A glutamate lies on one of the target's strands, its charged side chain surrounded by the greasy ones of phenylalanine, leucine and tyrosine. It belongs to a DUF6934 family protein from Dyadobacter sp., here paired with an 86-residue helical minibinder.

Target sequence: MSVKKYDTDQVNPDQYKGADFYDHYNIFASDKFISTGKSGIFELHIVIFQKKGSRRRNLYELGFGKWNPDTKEIDDLFETKNGDVGEILATVAVKALEFLQNHPSAAIYAVGSTETRTRLYQRQIAKNLDIIPGSLRIQGVSVKNNLGWSDFEKGINYDEFLLTAK

Starting binder: LKHYFKYILKILKELLPNIKKLIKIVKNGDKKERRKAYNQLKNLIDALDFSVFILFGDDDDLEKFLRNLKDYVKDLKRDFFGDDDD

The two are predicted to dock like this:
């Protein structure tokens, strides 16, 4: 599938020094890209992180949003309104896949900052399910269907996602 | 990233009532309902374990609570199904 994405640049995690997030988490990957469109130009950051001192050494978390250079935070409610949700999510997915390729024992936990964002994650996964590499496993949890971690299936509304290498 | 954690807390709050409901079905349901509920319960407790860990990290009291909950559910199978789930 020819899925459009943004080019990214690596970010030094020390740029987050001073943020509450930086104090509690080790940042294992950080990348930025620029969304440009009719609503404006926005710098978005993608981070893969883990709690400092975690005993679950292979479990990582994924977040993304608009960079705020004044607060050193990532705003995970921000919407660009540039008509680029698909491109943004494809960019995030590429960075997650690159991390798993470099950390084969890792699991990446992902959930949206809202129900709406979580549905967008689900929609992007479902749309691209046929081209997802066989070396990648995607699992989800659906609370209302009483489904714990199970392999992703189209037509089920999930609340949480887990990405692993097979 | 603070909204990420708020949303996970919402998920946790939804998991707990569903787990309680499934426990009631394991204890009081008919044979078919019990078996389905038990399987769902095991898997939802694993999901709860993840949500608790993501929110609160490594916490010995919460880990003990989750271990005890898993053991309780295992004992429910033994107590209410018997050996062959008649």
């Amino acid at each position: 599938m020819s899925v459009k994405k943004y080019d990214t640049d690596q970010v030094n995690p020390d740029q987050y020094k001073g943020a509450d997030f930086y104090d509690h988490y080790n940042i294992f990957a950080s990348d930025k890209f620029i969304s440009t469109g009719k609503s404006g130009i926005f710098e978005l950051h993608i981070v893969i992180f883990q709690k400092k001192g975690s005993r679950r050494r292979n479990l990582y978390e994924l977040g993304f949003g608009k960079w705020n250079p004044d607060t050193k935070e990532i705003d995970d409610l921000f919407e660009t309104k540039n008509g680029d949700v698909g491109e943004i999510l494809a960019t995030v997915a590429v960075k997650a896949l690159e991390f798993l390729q470099n950390h084969p024992s890792a699991a990446i936990y992902a959930v949206g900052s809202t129900e709406t964002r979580t549905r967008l994650y689900q929609r992007q996964i479902a749309k691209n399910l046929d081209i997802i590499p066989g070396s990648l496993r995607i699992q989800g949890v659906s609370v209302k269907n009483n489904l714990g971690w199970s392999d992703f299936e189209k037509g089920i509304n999930y609340d949480e996602f887990l990405l692993t290498a097979k | 990233l603070k909204h990420y954690f708020k949303y996970i807390l919402k998920i946790l709050k939804e998991l707990l009532p569903n787990i309680k409901k499934l426990i009631k079905i394991v204890k009081n349901g008919d044979k078919k309902e019990r078996r389905k509920a038990y399987n769902q319960l095991k898997n939802l407790i694993d999901a709860l374990d993840f949500s608790v860990f993501i929110l609160f990290g490594d916490d010995d009291d919460l880990e003990k609570f989750l271990r005890n909950l898993k053991d309780y559910v295992k004992d429910l199978k033994r107590d209410f199904f018997g050996d062959d789930d008649d």

That glutamate is the target's Glu61. The binder's first two helices covered it and the surrounding surface, while acidic residues farther along the binder met the target's Arg55 and Arg56. All structures and effects described here were computed, with each design judged at its predicted interface, and none was measured. Each trial was compared with the baseline, the best design up to that point.

## Trial 1

A47L + L55Q was predicted to impair binding. In the binder's second helix, Leu47 lay against the target's Val141 as alanine had, and position 55 only grazed the target's Lys51 either way. Elsewhere, the binder's Asn18 lost its hydrogen bond to the target's Asn146. The bulkier leucine may have nudged the helices, though the two mutations were not separated.

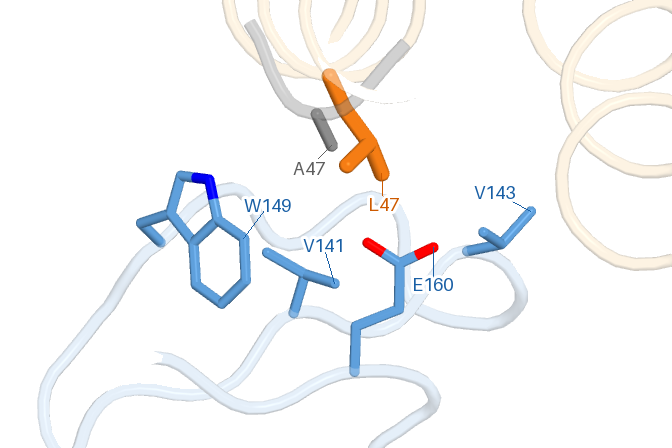
Close-up of A47L near the target's Val141, Val143, Trp149 and Glu160, with the old side chain gray, the new one orange and target residues blue. In every panel, a dashed line is a polar contact in that particular model; the description keeps to bonds found in a majority of the models.

## Trial 2

With D49Y + I54M, predicted binding was weaker. The binder's Asp49 had formed a salt bridge with the target's Arg56, whereas tyrosine merely rested against it. Met54 added contact with the target's Leu59 but lacked isoleucine's backbone hydrogen bond to Lys51. The new packing apparently did not repay the polar interactions lost.

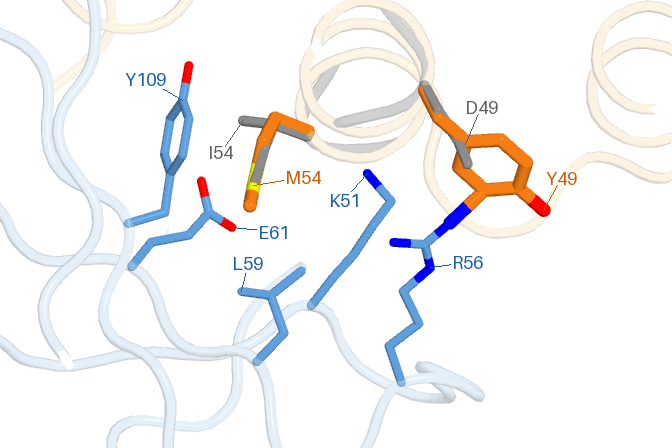
I54M and D49Y with the target's Lys51, Arg56, Leu59, Glu61 and Tyr109.

## Trial 3

F5Y + L44Y also weakened predicted binding. Both tyrosines made new hydrogen bonds, Tyr5 to the target's Tyr25 and Glu61, and Tyr44 to the backbone of its Val143. However, the binder's Asn18 lost its bonds to that same backbone and to the target's Asn146. Tyr44 may have displaced an existing partner, a reminder to check what each new hydrogen bond replaces.

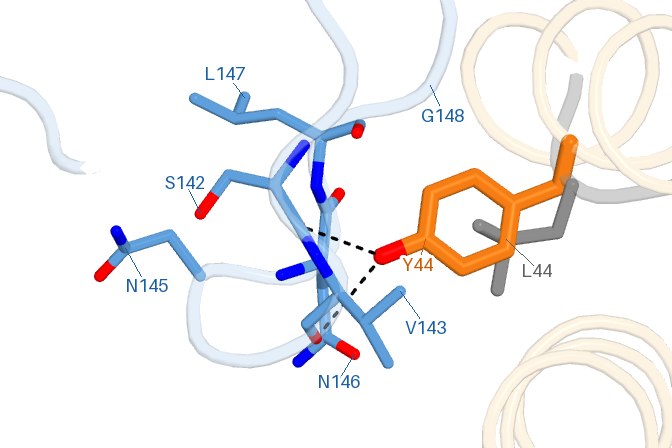
L44Y beside the target loop from Ser142 to Gly148.

## Trial 4

K31E left predicted binding about the same. Neither lysine nor glutamate at this second-helix position made lasting contact with the target, which probably explains why reversing the charge mattered so little. A salt bridge appeared between the binder's Lys10 and the target's Glu115 without evident benefit, and the baseline stayed.

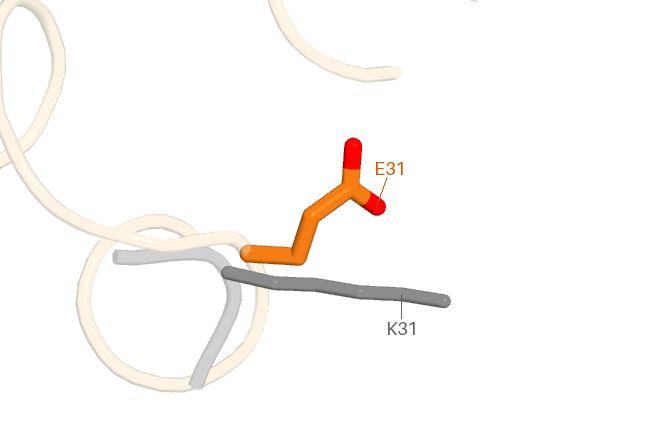
K31E, with no target residue close enough to be drawn.

## Trial 5

D49W + I54W was predicted to impair binding severely. Trp49 gave up the salt bridge to the target's Arg56 and found no stable partner. Trp54 lay against the target's Arg55 and Arg56, abandoning isoleucine's contacts with Lys51, Glu61 and Tyr109. The binder's Phe53 also came away from the target's Arg56 and Leu59, suggesting that this stretch of helix could not seat both large rings.

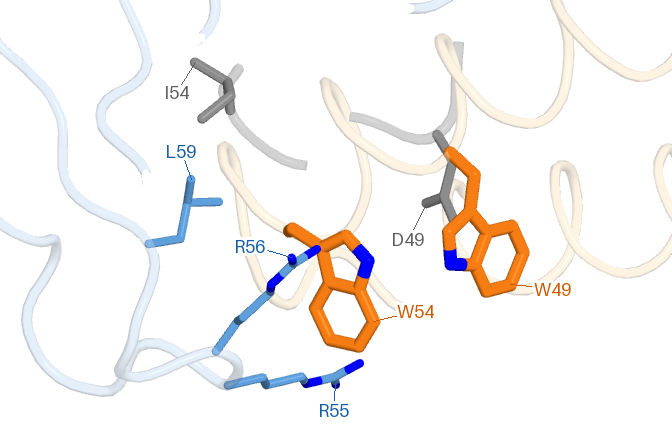
I54W and D49W near the target's Arg55, Arg56 and Leu59, with the old binder laid onto the new pose.

## Trial 6

Predicted binding was stronger with E14R + A47V. In the first helix, Glu14 had sat close to the target's Asp159, one negative charge facing another, and arginine turned that pairing into a salt bridge. Val47 kept alanine's contact with the target's Val141 and also reached Gly148. Relieved repulsion and a snugger fit are both plausible, and neither mutation was tested alone. Both entered the baseline.

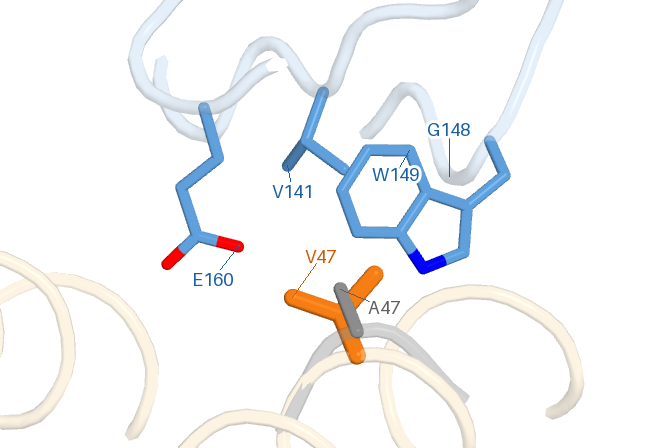
A47V among the target's Val141, Gly148, Trp149 and Glu160.

## Trial 7

F5L + N18D gave weaker predicted binding. Leu5 scarcely reached the target's Tyr25, which phenylalanine had pressed against. Asp18 lost asparagine's hydrogen bonds to the target's Val143 backbone and Asn146, and the binder's Leu22 left Asn146 too. Aspartate is shaped like asparagine, but its charged side chain cannot donate a hydrogen bond, a likely handicap here.

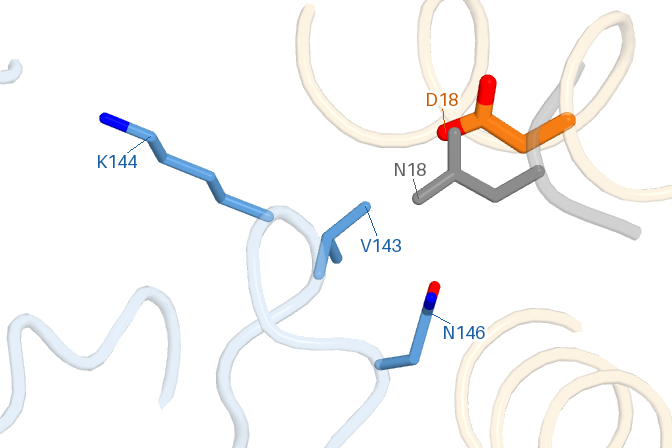
N18D beside the target's Val143, Lys144 and Asn146.

## Trial 8

Y4R was predicted to improve binding. Tyr4, early in the first helix, had hydrogen-bonded to the target's Glu61 and packed against Phe49, Tyr109 and Val111. Arginine shed those hydrophobic contacts but formed a salt bridge with Glu61 and kept the backbone hydrogen bond to Asp76. As this mutation came alone, the gain was its own, presumably because a glutamate in greasy surroundings benefits from an opposite charge. Arg4 joined the baseline.

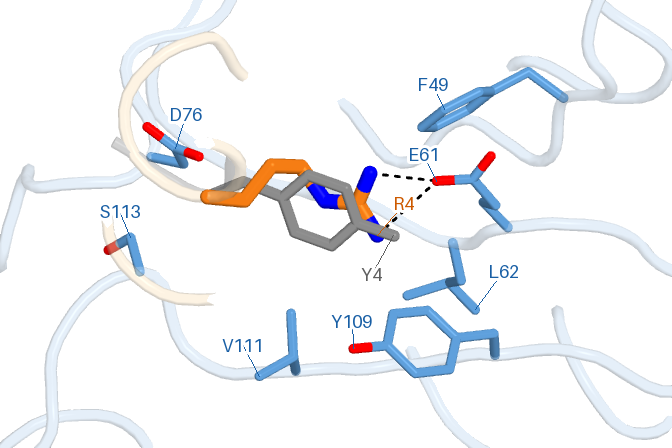
Y4R with the target's Glu61 and nearby Phe49, Asp76, Tyr109 and Val111.

## Trial 9

After L1N + Y7K, predicted binding was far weaker. Leu1 had nestled among the target's Phe21, Phe49, Gly63 and Ile74, with a backbone hydrogen bond to Ile74, and polar asparagine held none of this. Tyr7 had covered the target from Val111 to Glu115, while lysine touched only part of that stretch and paired with Asp76. The binder shifted, and its Arg4 lost packing against the target's Glu61. Together, the original residues seem to have anchored this end of the helix.

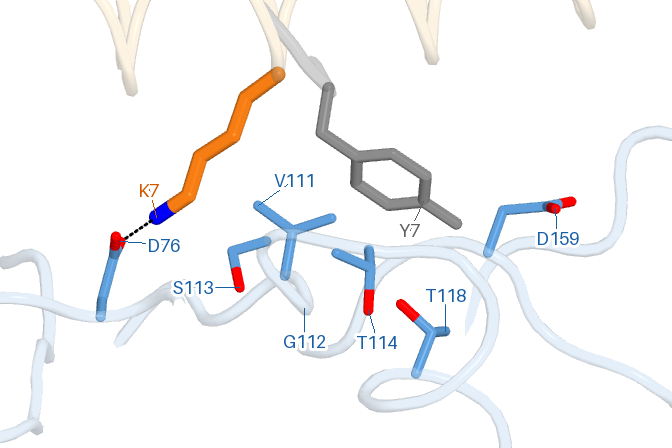
Y7K near the target's Asp76 and the stretch from Val111 to Thr114.

## Trial 10

F50M + G57D made little difference to predicted binding. Met50, in the second helix, retained phenylalanine's contacts with the target's Leu59, Tyr109 and Trp149, though not Leu162, so a flexible hydrophobic side chain seemed adequate. Position 57 stayed at the fringe of the target's Lys51, whose backbone-mediated hydrogen bonding passed from the binder's Ile54 to Phe53 and Phe56. Neither mutation was kept.

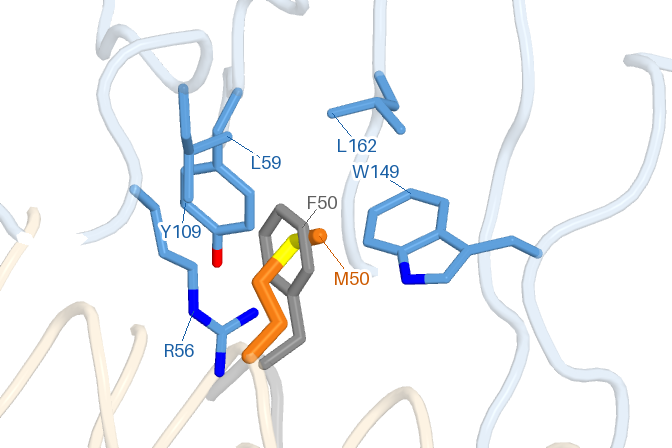
F50M among the target's Leu59, Tyr109, Trp149 and Leu162.

## Trial 11

Predicted binding was essentially unchanged by I54V. The shorter valine no longer touched the target's Glu61, but preserved the packing on Tyr109 and the backbone hydrogen bond to Lys51. Isoleucine's extra carbon therefore appeared dispensable, though the baseline retained it.

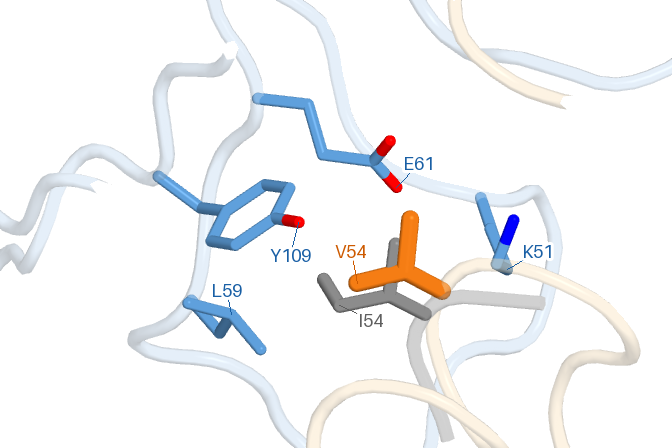
I54V with the target's Lys51, Leu59, Glu61 and Tyr109.

## Trial 12

N43G + I54V likewise had no clear effect on predicted binding. Val54 behaved as before, and second-helix position 43 only brushed the target's Gly148, with or without a side chain. Since I54V alone had been neutral, the binder's Asn43 probably contributed little. The baseline stood.

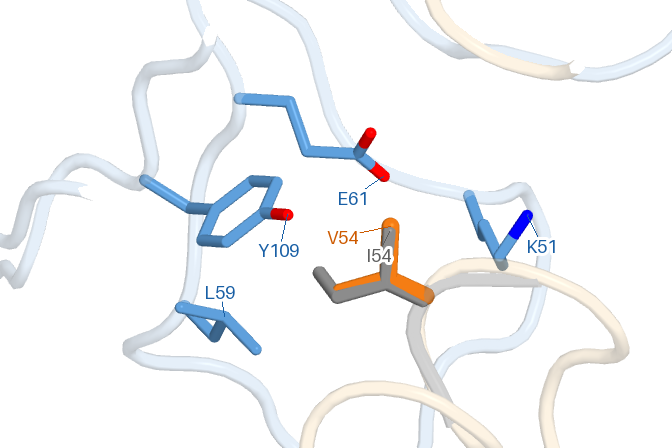
I54V, from the double mutant, near the target's Lys51, Leu59, Glu61 and Tyr109.

## Trial 13

With L1I, predicted binding stayed roughly level. Isoleucine kept leucine's contacts with the target's Phe21, Phe49 and Ile74, traded Gly63 for Val47, and added a backbone hydrogen bond to Asp76. This hydrophobic pocket seemed to accept either isomer, and leucine remained in the baseline.

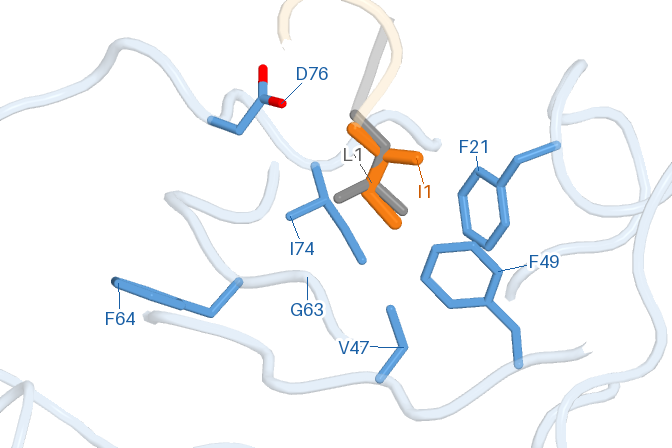
L1I among the target's Phe21, Val47, Phe49, Gly63, Ile74 and Asp76.

## Trial 14

L22M + F50L neither strengthened nor weakened predicted binding appreciably. Met22, in the first helix, made only glancing contact with the target's Asn146, where leucine had packed. Leu50 held the target's Leu59 and Trp149 but lost Tyr109 and Leu162. As with methionine, position 50 appeared to manage without an aromatic ring. The pair was not carried forward.

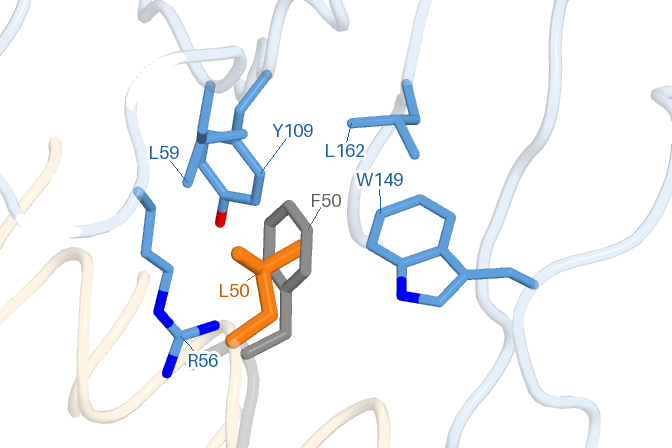
F50L near the target's Leu59, Tyr109, Trp149 and Leu162.

## Trial 15

N18Y + D49W was predicted to impair binding greatly. Tyr18 leaned on the target's Val143 but made neither asparagine's hydrogen bond to its backbone nor the one to Asn146. Trp49 again forfeited the salt bridge to the target's Arg56 and gained nothing steady. Losing polar anchors on both helices probably explains the drop, although their shares are unknown.

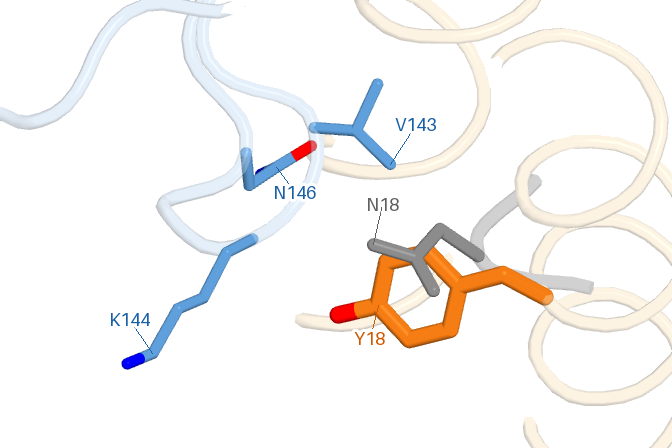
N18Y beside the target's Val143, Lys144 and Asn146.

## What the target wants

The best design was the one from trial 8, carrying Y4R + E14R + A47V. Its predicted binding was stronger than the starting binder's, and its interface was modelled with confidence.

Final binder: LKHRFKYILKILKRLLPNIKKLIKIVKNGDKKERRKAYNQLKNLIDVLDFSVFILFGDDDDLEKFLRNLKDYVKDLKRDFFGDDDD

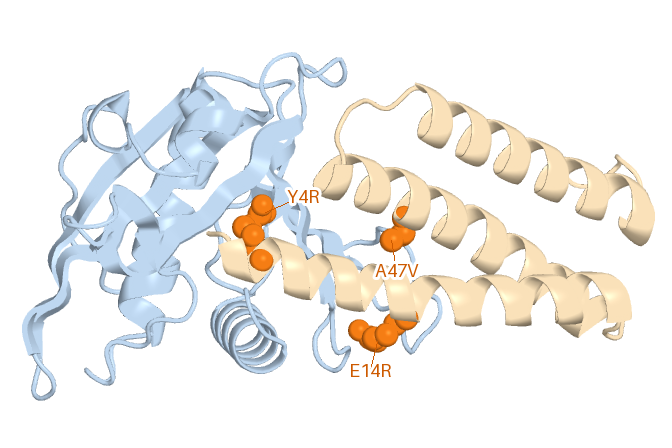
The final complex, with the target pale blue, the binder pale orange and the side chains that differ from the start as orange spheres.

The predictions favored matching the target's charges. The clearest case was arginine at binder position 4, facing the target's Glu61. Arginine at 14, facing Asp159, was favored jointly with valine at 47, against Val141 and Gly148. The binder's Asp58, Asp60 and Glu63 paired with the target's Arg55, but were never varied.

The predictions also favored keeping the binder's Asp49 for the target's Arg56, its Asn18 for Val143 and Asn146, and its Tyr7 along Val111 to Glu115. Every trial that replaced one of these fared worse, though always with a second mutation present.

Hydrophobic positions allowed more latitude: leucine or isoleucine at 1, phenylalanine, methionine or leucine at 50, and isoleucine or valine at 54. On the same paired evidence, the predictions argued against a polar residue at 1, aromatic rings at 18, 44 or 49, and larger side chains at 47 or 54. Above all, they disfavored added bulk that came at the cost of an established salt bridge or hydrogen bond.